Changes to a nanobody directed at an XRE-family helix-turn-helix domain

The target was the XRE-family helix-turn-helix domain of a DNA-binding transcriptional regulator from Clostridium.

Target sequence: MINIGKNLKDYREKSNLTQQQVADAIGVSKGAIGHWENNVRSVNLVIIERLAKLYSTSASSLIGDENYKIKTSENVNLLDKIILDLANEGYFQDDKGFEDLDKSHKQILIGALNSHIKKILNK

Starting nanobody, numbered sequentially along the chain: QVQLQESGGGLVQAGGSLRLSCAASGRTFSIKAMGWFRQAPGKEREFVAAIHLEFGVTKYVDSVKGRFTISRDNSKNTVYLEMNSLKPEDTAVYYCGASRKWLANPNALEEVNYWGQGTQVTVSS

Modelled complex:
Amino acid sequence: MINIGKNLKDYREKSNLTQQQVADAIGVSKGAIGHWENNVRSVNLVIIERLAKLYSTSASSLIGDENYKIKTSENVNLLDKIILDLANEGYFQDDKGFEDLDKSHKQILIGALNSHIKKILNK
Amino acid sequence: QVQLQESGGGLVQAGGSLRLSCAASGRTFSIKAMGWFRQAPGKEREFVAAIHLEFGVTKYVDSVKGRFTISRDNSKNTVYLEMNSLKPEDTAVYYCGASRKWLANPNALEEVNYWGQGTQVTVSS
């Protein structure tokens, strides 16, 4: 996926937001923003959708139409991947579930669920 | 199609406090950001504070940082400006503004899509 990081940085700068402000708004570290903008780490579709909302644009405009098509095809396992990542970090132990997550993690799972619902309903 | 109604203005002594409210009605689902602007006699309208309605990101003009706080109550489609440590130079008509986009450059007033009628704030020395 070519130039996703540059597109993310360009939109953040056009929005007049610092990496720290974006990190605080979506519930991630400043380092995560930097890694995505420098193409050091892949960004998932849920984060892309949240950044697009923050920057008042669409996900396809934010990362480009071609990259958006690639990212949506990757979404086949997105919900499962996010659930497994949280489980590996120790969440959901002892019959704990969604309601026991902090707000940031709840919003990430809600985004993944909504994306999955759209996919199932061919939206 | 969005209407904005300000309230809470008035006369206050220097050092005092006021809380402004701005209630939005109509097609409010299209609004992504709201803010406060002010116009002192003989001056251009200037940005004071803005808030992103979904993410809660805030911006302030430097002269009010630490004294003013913008907040939102999305269940009421309302934003507030809590003004503390008021100074005579804060005297102005305060306008609520709403935008269909994040206010990336709030000094460019064309980014504001809807305006309220304004509420007078007067700070006496």

All structures and outcomes here were computed rather than measured, and real binding may differ.

Trial 1. The change H52->F in the nanobody's CDR2 gave a much poorer predicted binder. H52 had only grazed K53 and L54 on a target helix, and with phenylalanine the model could no longer place the nanobody reliably. The histidine's size or polarity may have helped shape the loop, although its faint contacts did not explain the loss. H52 was kept.

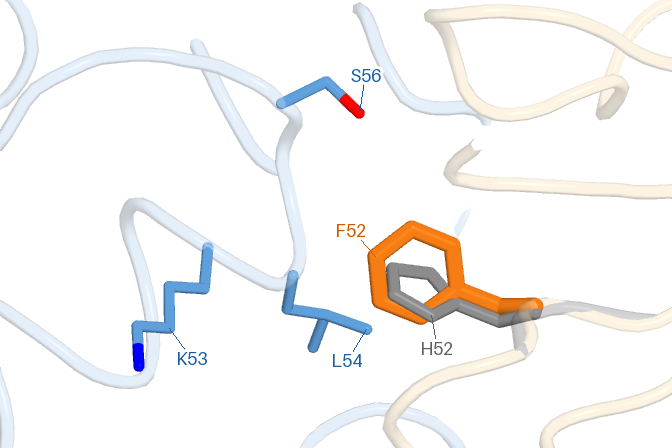
H52->F overlaid on the earlier pose, with the old side chain in gray, the new one in orange and target K53, L54 and S56 in blue. The close-ups each come from a single predicted structure, whose polar contacts are dashed; the text counts only contacts that most of the models share.

Trial 2. With A104->S in CDR3, the nanobody was neither a better nor a poorer predicted binder. A104 had rested against target S15 and made a backbone hydrogen bond to target N16. Serine kept the bond but lost the packing, while the backbone of nanobody T58 gained a hydrogen bond to target Q21. A small polar side chain seemed tolerable, but the change was not adopted.

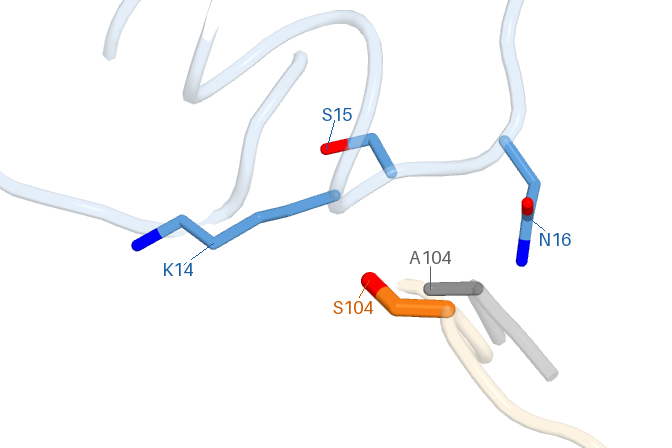
A104->S beside target K14, S15 and N16.

Trial 3. A104->I, at the same CDR3 position, produced a far poorer predicted binder. Alanine's contacts with target S15 and N16 gave way to an uncertain complex. Where the backbone comes close enough to hydrogen bond with the target, there is probably little room for a bulky, branched side chain. Alanine stayed.

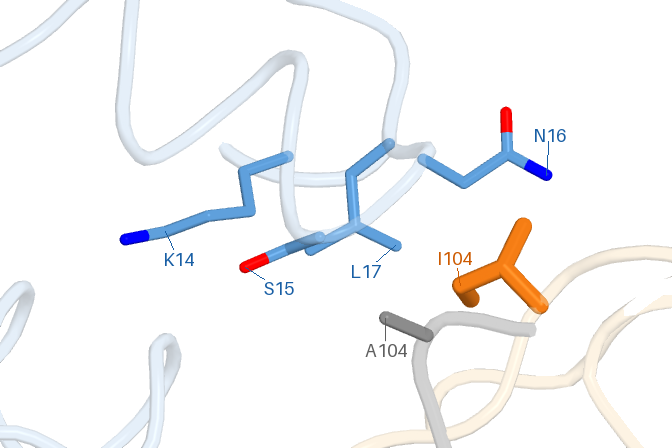
A104->I beside target K14, S15, N16 and L17.

Trial 4. A poorer predicted binder resulted from W102->N in CDR3. The tryptophan had packed against target S15 and L17, hydrogen bonded to the backbone of S15, and used its own backbone to bond with target S56. The asparagine variant had no dependable pose. Asparagine can donate a hydrogen bond, but presumably lacked the reach and broad nonpolar face of the indole ring, and W102 was retained.

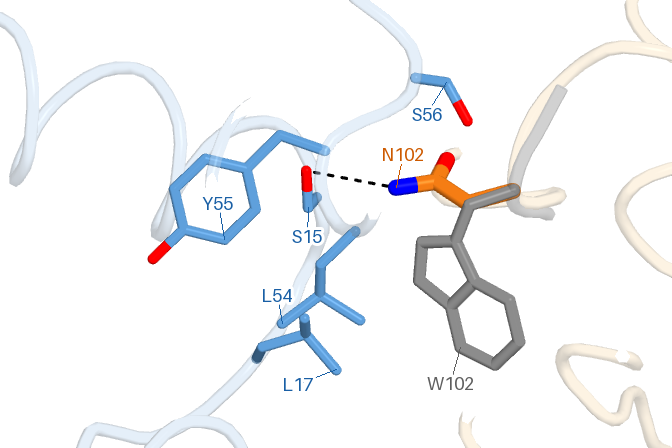
W102->N among target S15, L17, L54, Y55 and S56.

Trial 5. K59->H in CDR2 made the nanobody a better predicted binder. The lysine had only brushed target S15 and N16, whereas histidine packed against the loop residue N16. Nearby, nanobody V57 gained contacts with target L17, Q21 and L54. The compact ring may have let this stretch of CDR2 settle closer than a long, charged chain allowed. The variant became the best design so far.

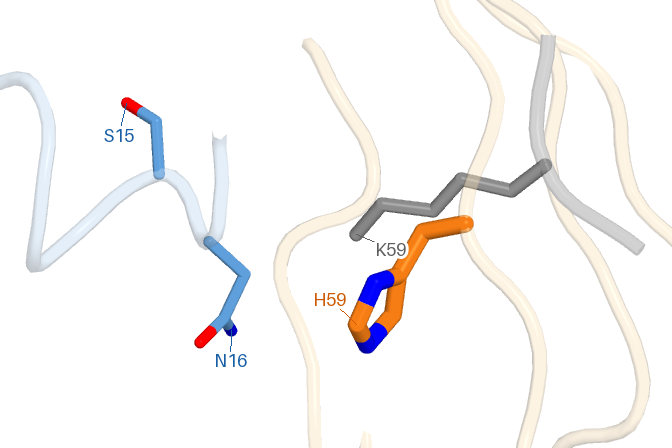
K59->H next to target S15 and N16.

Trial 6. The CDR3 change N105->T yielded a better predicted binder than the best design so far. Asparagine had lain at the fringe of target N16, and threonine made similarly faint contact with target K14, S15 and N16. These contacts hardly accounted for the gain, though the branched threonine might have steadied the loop. T105 was carried forward alongside H59.

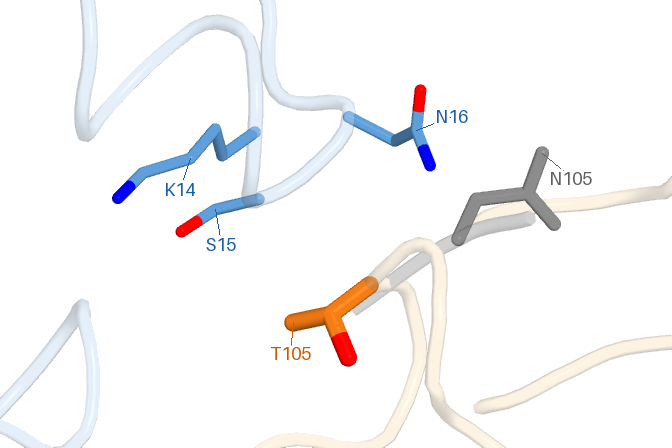
N105->T near target K14, S15 and N16, with the old nanobody overlaid on the new pose.

Trial 7. After V57->Y in CDR2, the design was a much poorer predicted binder. Valine had nestled among target L17, Q21 and L54, but no convincing complex emerged with tyrosine. The largely nonpolar site that accommodated valine was probably too confined for a phenol ring. V57 remained.

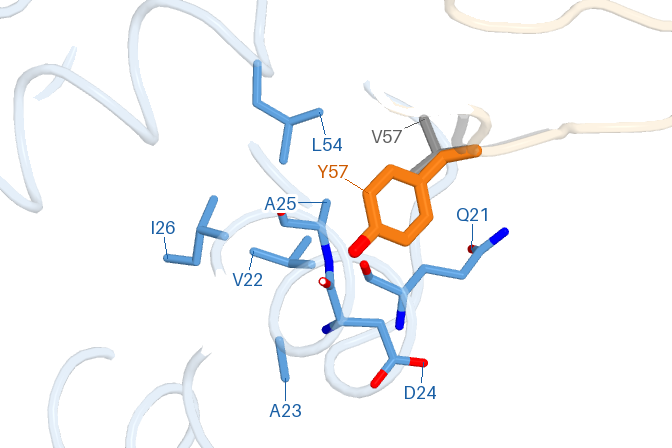
V57->Y overlaid on the earlier pose, near target Q21, A25, I26 and L54.

Trial 8. H59->K, which restored the original CDR2 residue in the presence of T105, gave a far poorer predicted binder. Histidine had been lying against target N16, and with lysine the nanobody's position became uncertain. The benefit of histidine thus appeared to persist after the change in CDR3, and it was kept.

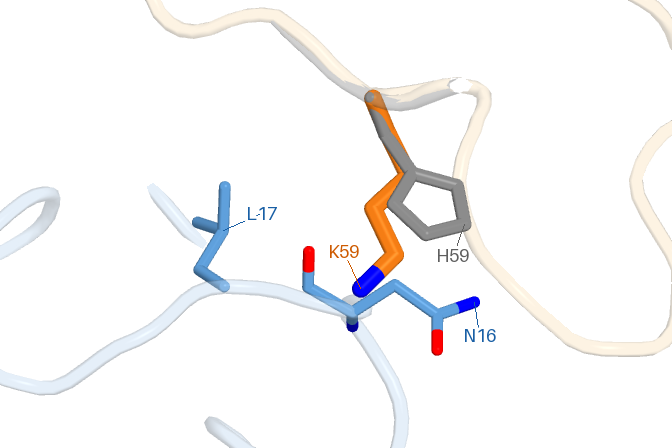
H59->K overlaid on the earlier pose, beside target N16 and L17.

Trial 9. The variant carrying H52->Y in CDR2 was a much poorer predicted binder. Whereas histidine had skimmed target K53 and L54, the nanobody now took a different pose, with tyrosine against target I82 and I108. Together with the phenylalanine result, this suggested that larger aromatic rings at position 52 did not suit the original binding arrangement. The histidine stayed.

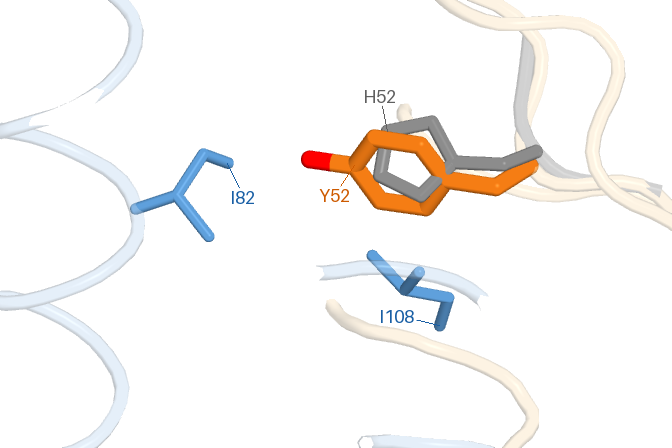
H52->Y with target I82 and I108, the old nanobody overlaid on the new pose.

Trial 10. P106->W in CDR3 led to a far poorer predicted binder. Proline had packed against K14 on a target helix, while the tryptophan variant could not be placed with confidence. The change both added bulk and removed proline's restraint on the backbone, and either could have disturbed the loop. P106 was retained.

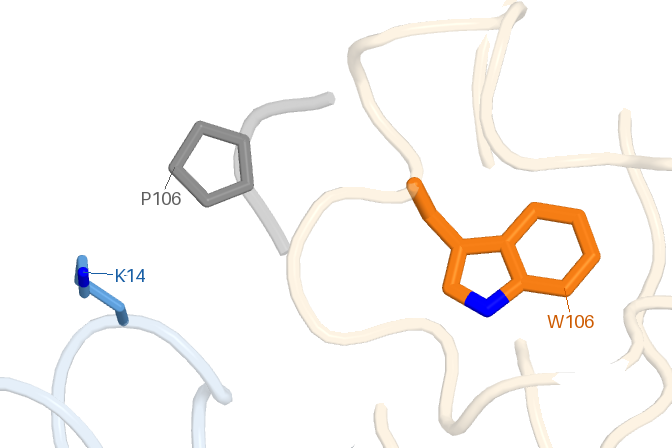
W in place of P106, overlaid on the earlier pose beside target K14.

Trial 11. A much poorer predicted binder came from W102->L in CDR3. Tryptophan had again been covering target S15 and L17 and bonding with S15 and S56, and leucine left no reliable pose. Leucine is hydrophobic, but smaller and without a side-chain hydrogen bond donor. Since asparagine had also fallen short, the site seemed to need the combination of size, nonpolar surface and donor that tryptophan supplies. W102 stayed.

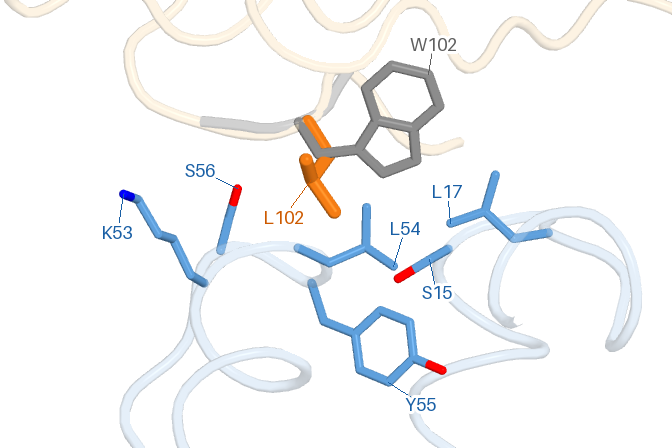
W102->L overlaid on the earlier pose, among target S15, L17, L54 and S56.

Trial 12. With A104->G in CDR3, the design became a better predicted binder. In the best design so far, alanine's only notable contact was its backbone hydrogen bond to target N16, and glycine preserved it. No new contact explained the gain. Given that serine had been neutral and isoleucine costly, glycine probably eased a tight approach or allowed a more favorable backbone turn. G104 was carried forward with H59 and T105.

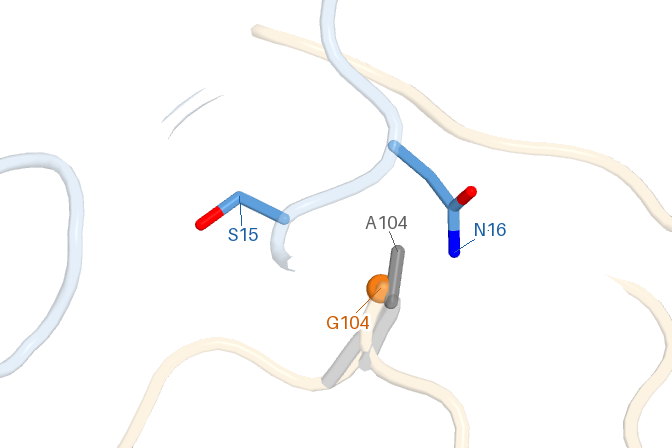
A104->G beside target S15 and N16.

Trial 13. V57->S in CDR2 made for a far poorer predicted binder. Valine had still been packed against target L17, Q21 and L54, and the model found no settled arrangement with serine. A small hydroxyl side chain would be expected to cover the two leucines badly. With tyrosine also disfavored, the site appeared to call for a nonpolar group of moderate size, and valine was kept.

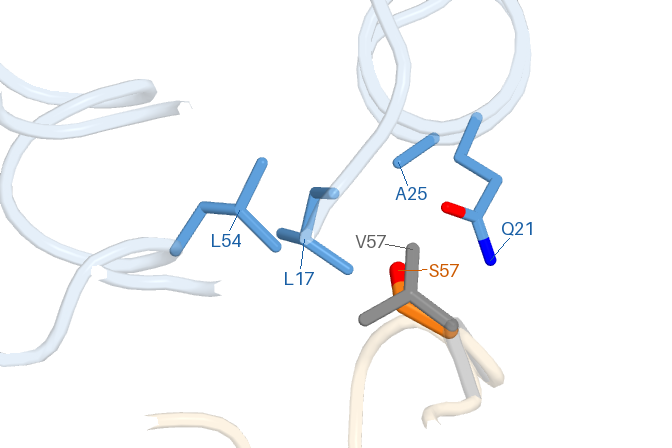
V57->S overlaid on the earlier pose, among target L17, Q21, A25 and L54.

Trial 14. The CDR2 change F55->D left the nanobody a much poorer predicted binder. The phenyl ring had lain across A25, K53 and L54 on the target's helices, and the aspartate variant lacked a trustworthy pose. Although target K53 offered a positive charge, a short carboxylate probably could not replace the ring's hydrophobic packing and would be costly to bury. F55 remained.

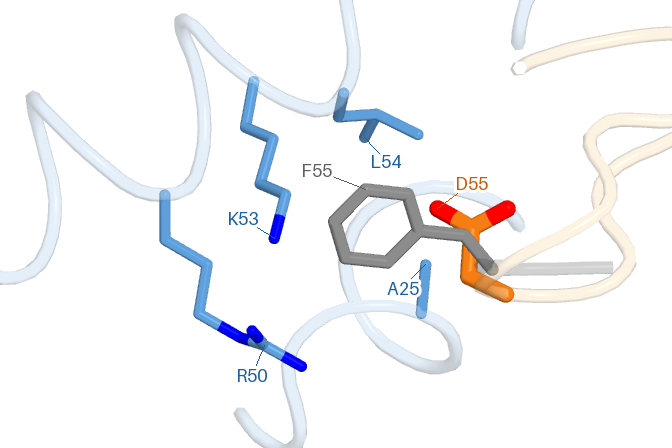
F55->D overlaid on the earlier pose, near target A25, R50, K53 and L54.

Trial 15. T105->E in CDR3 gave a poorer predicted binder. Threonine had lightly touched target K14, S15 and N16, whereas glutamate packed against K14 without forming a salt bridge. Closer contact with an opposite charge therefore brought no advantage, perhaps because the longer side chain supported the loop less well. T105 was retained.

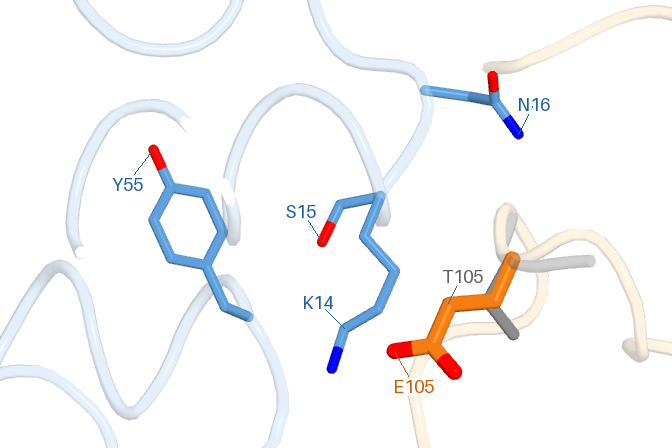
T105->E near target K14, S15, N16 and Y55.

Trial 16. H59->K in CDR2, now in the presence of both G104 and T105, produced a far poorer predicted binder. Histidine had both packed against target N16 and hydrogen bonded to it. Lysine did the same and added a bond to the N16 backbone, and nanobody T105 came to rest on target S15, but nanobody V57 lost its packing against target Q21. As in trial 5, histidine went with fuller contact at V57, which may have mattered more than an extra hydrogen bond. H59 was kept.

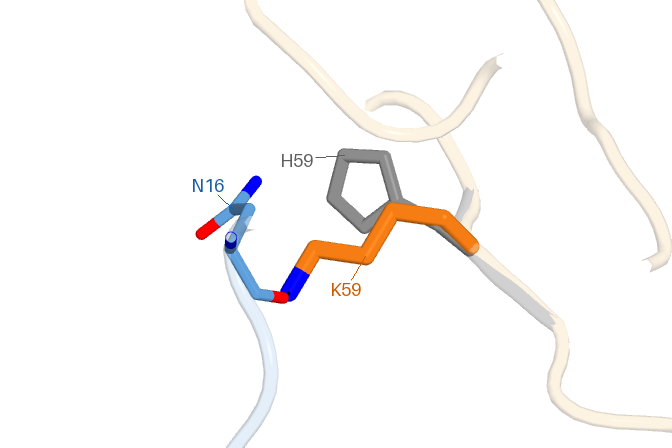
H59->K at target N16, with the old nanobody overlaid on the new pose.

The best design overall came from trial 12 and combined K59->H, A104->G and N105->T. It was a far better predicted binder than the starting nanobody, with an interface modelled at moderate confidence.

Final sequence: QVQLQESGGGLVQAGGSLRLSCAASGRTFSIKAMGWFRQAPGKEREFVAAIHLEFGVTHYVDSVKGRFTISRDNSKNTVYLEMNSLKPEDTAVYYCGASRKWLGTPNALEEVNYWGQGTQVTVSS

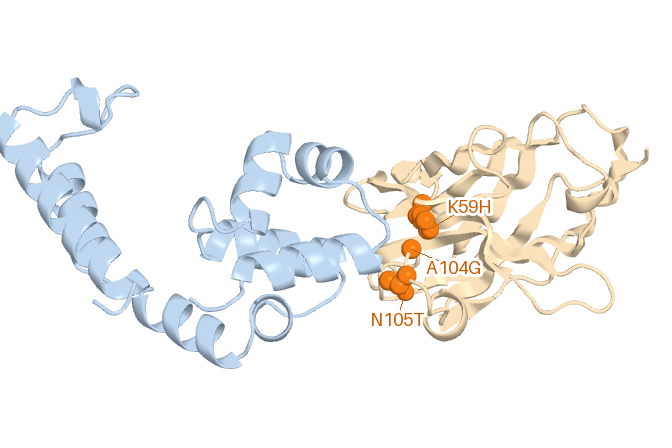
The whole final complex, with the target in pale blue, the nanobody in pale orange and the side chains that differ from the start as orange spheres.

For this target, the predictions favored an interface built on three hydrophobic nanobody residues: the aromatic F55 across target A25, K53 and L54; the compact V57 against target L17, Q21 and L54; and W102 over target S15 and L17, with hydrogen bonds to S15 and S56. Target N16 was best met by histidine at nanobody position 59 and by the backbone of glycine at 104. Threonine was preferred at 105, histidine at 52 and proline at 106. Nanobody E54 formed a salt bridge with target K53, the backbone of nanobody T58 bonded to target Q21, and nanobody K101 packed against target S56, though none of these three was varied.

The predictions argued against added bulk at nanobody positions 52, 57, 104 and 106, small polar residues at 55 and 57, and smaller substitutes for W102. They also disfavored lysine at 59 and glutamate at 105, even where these made additional contacts.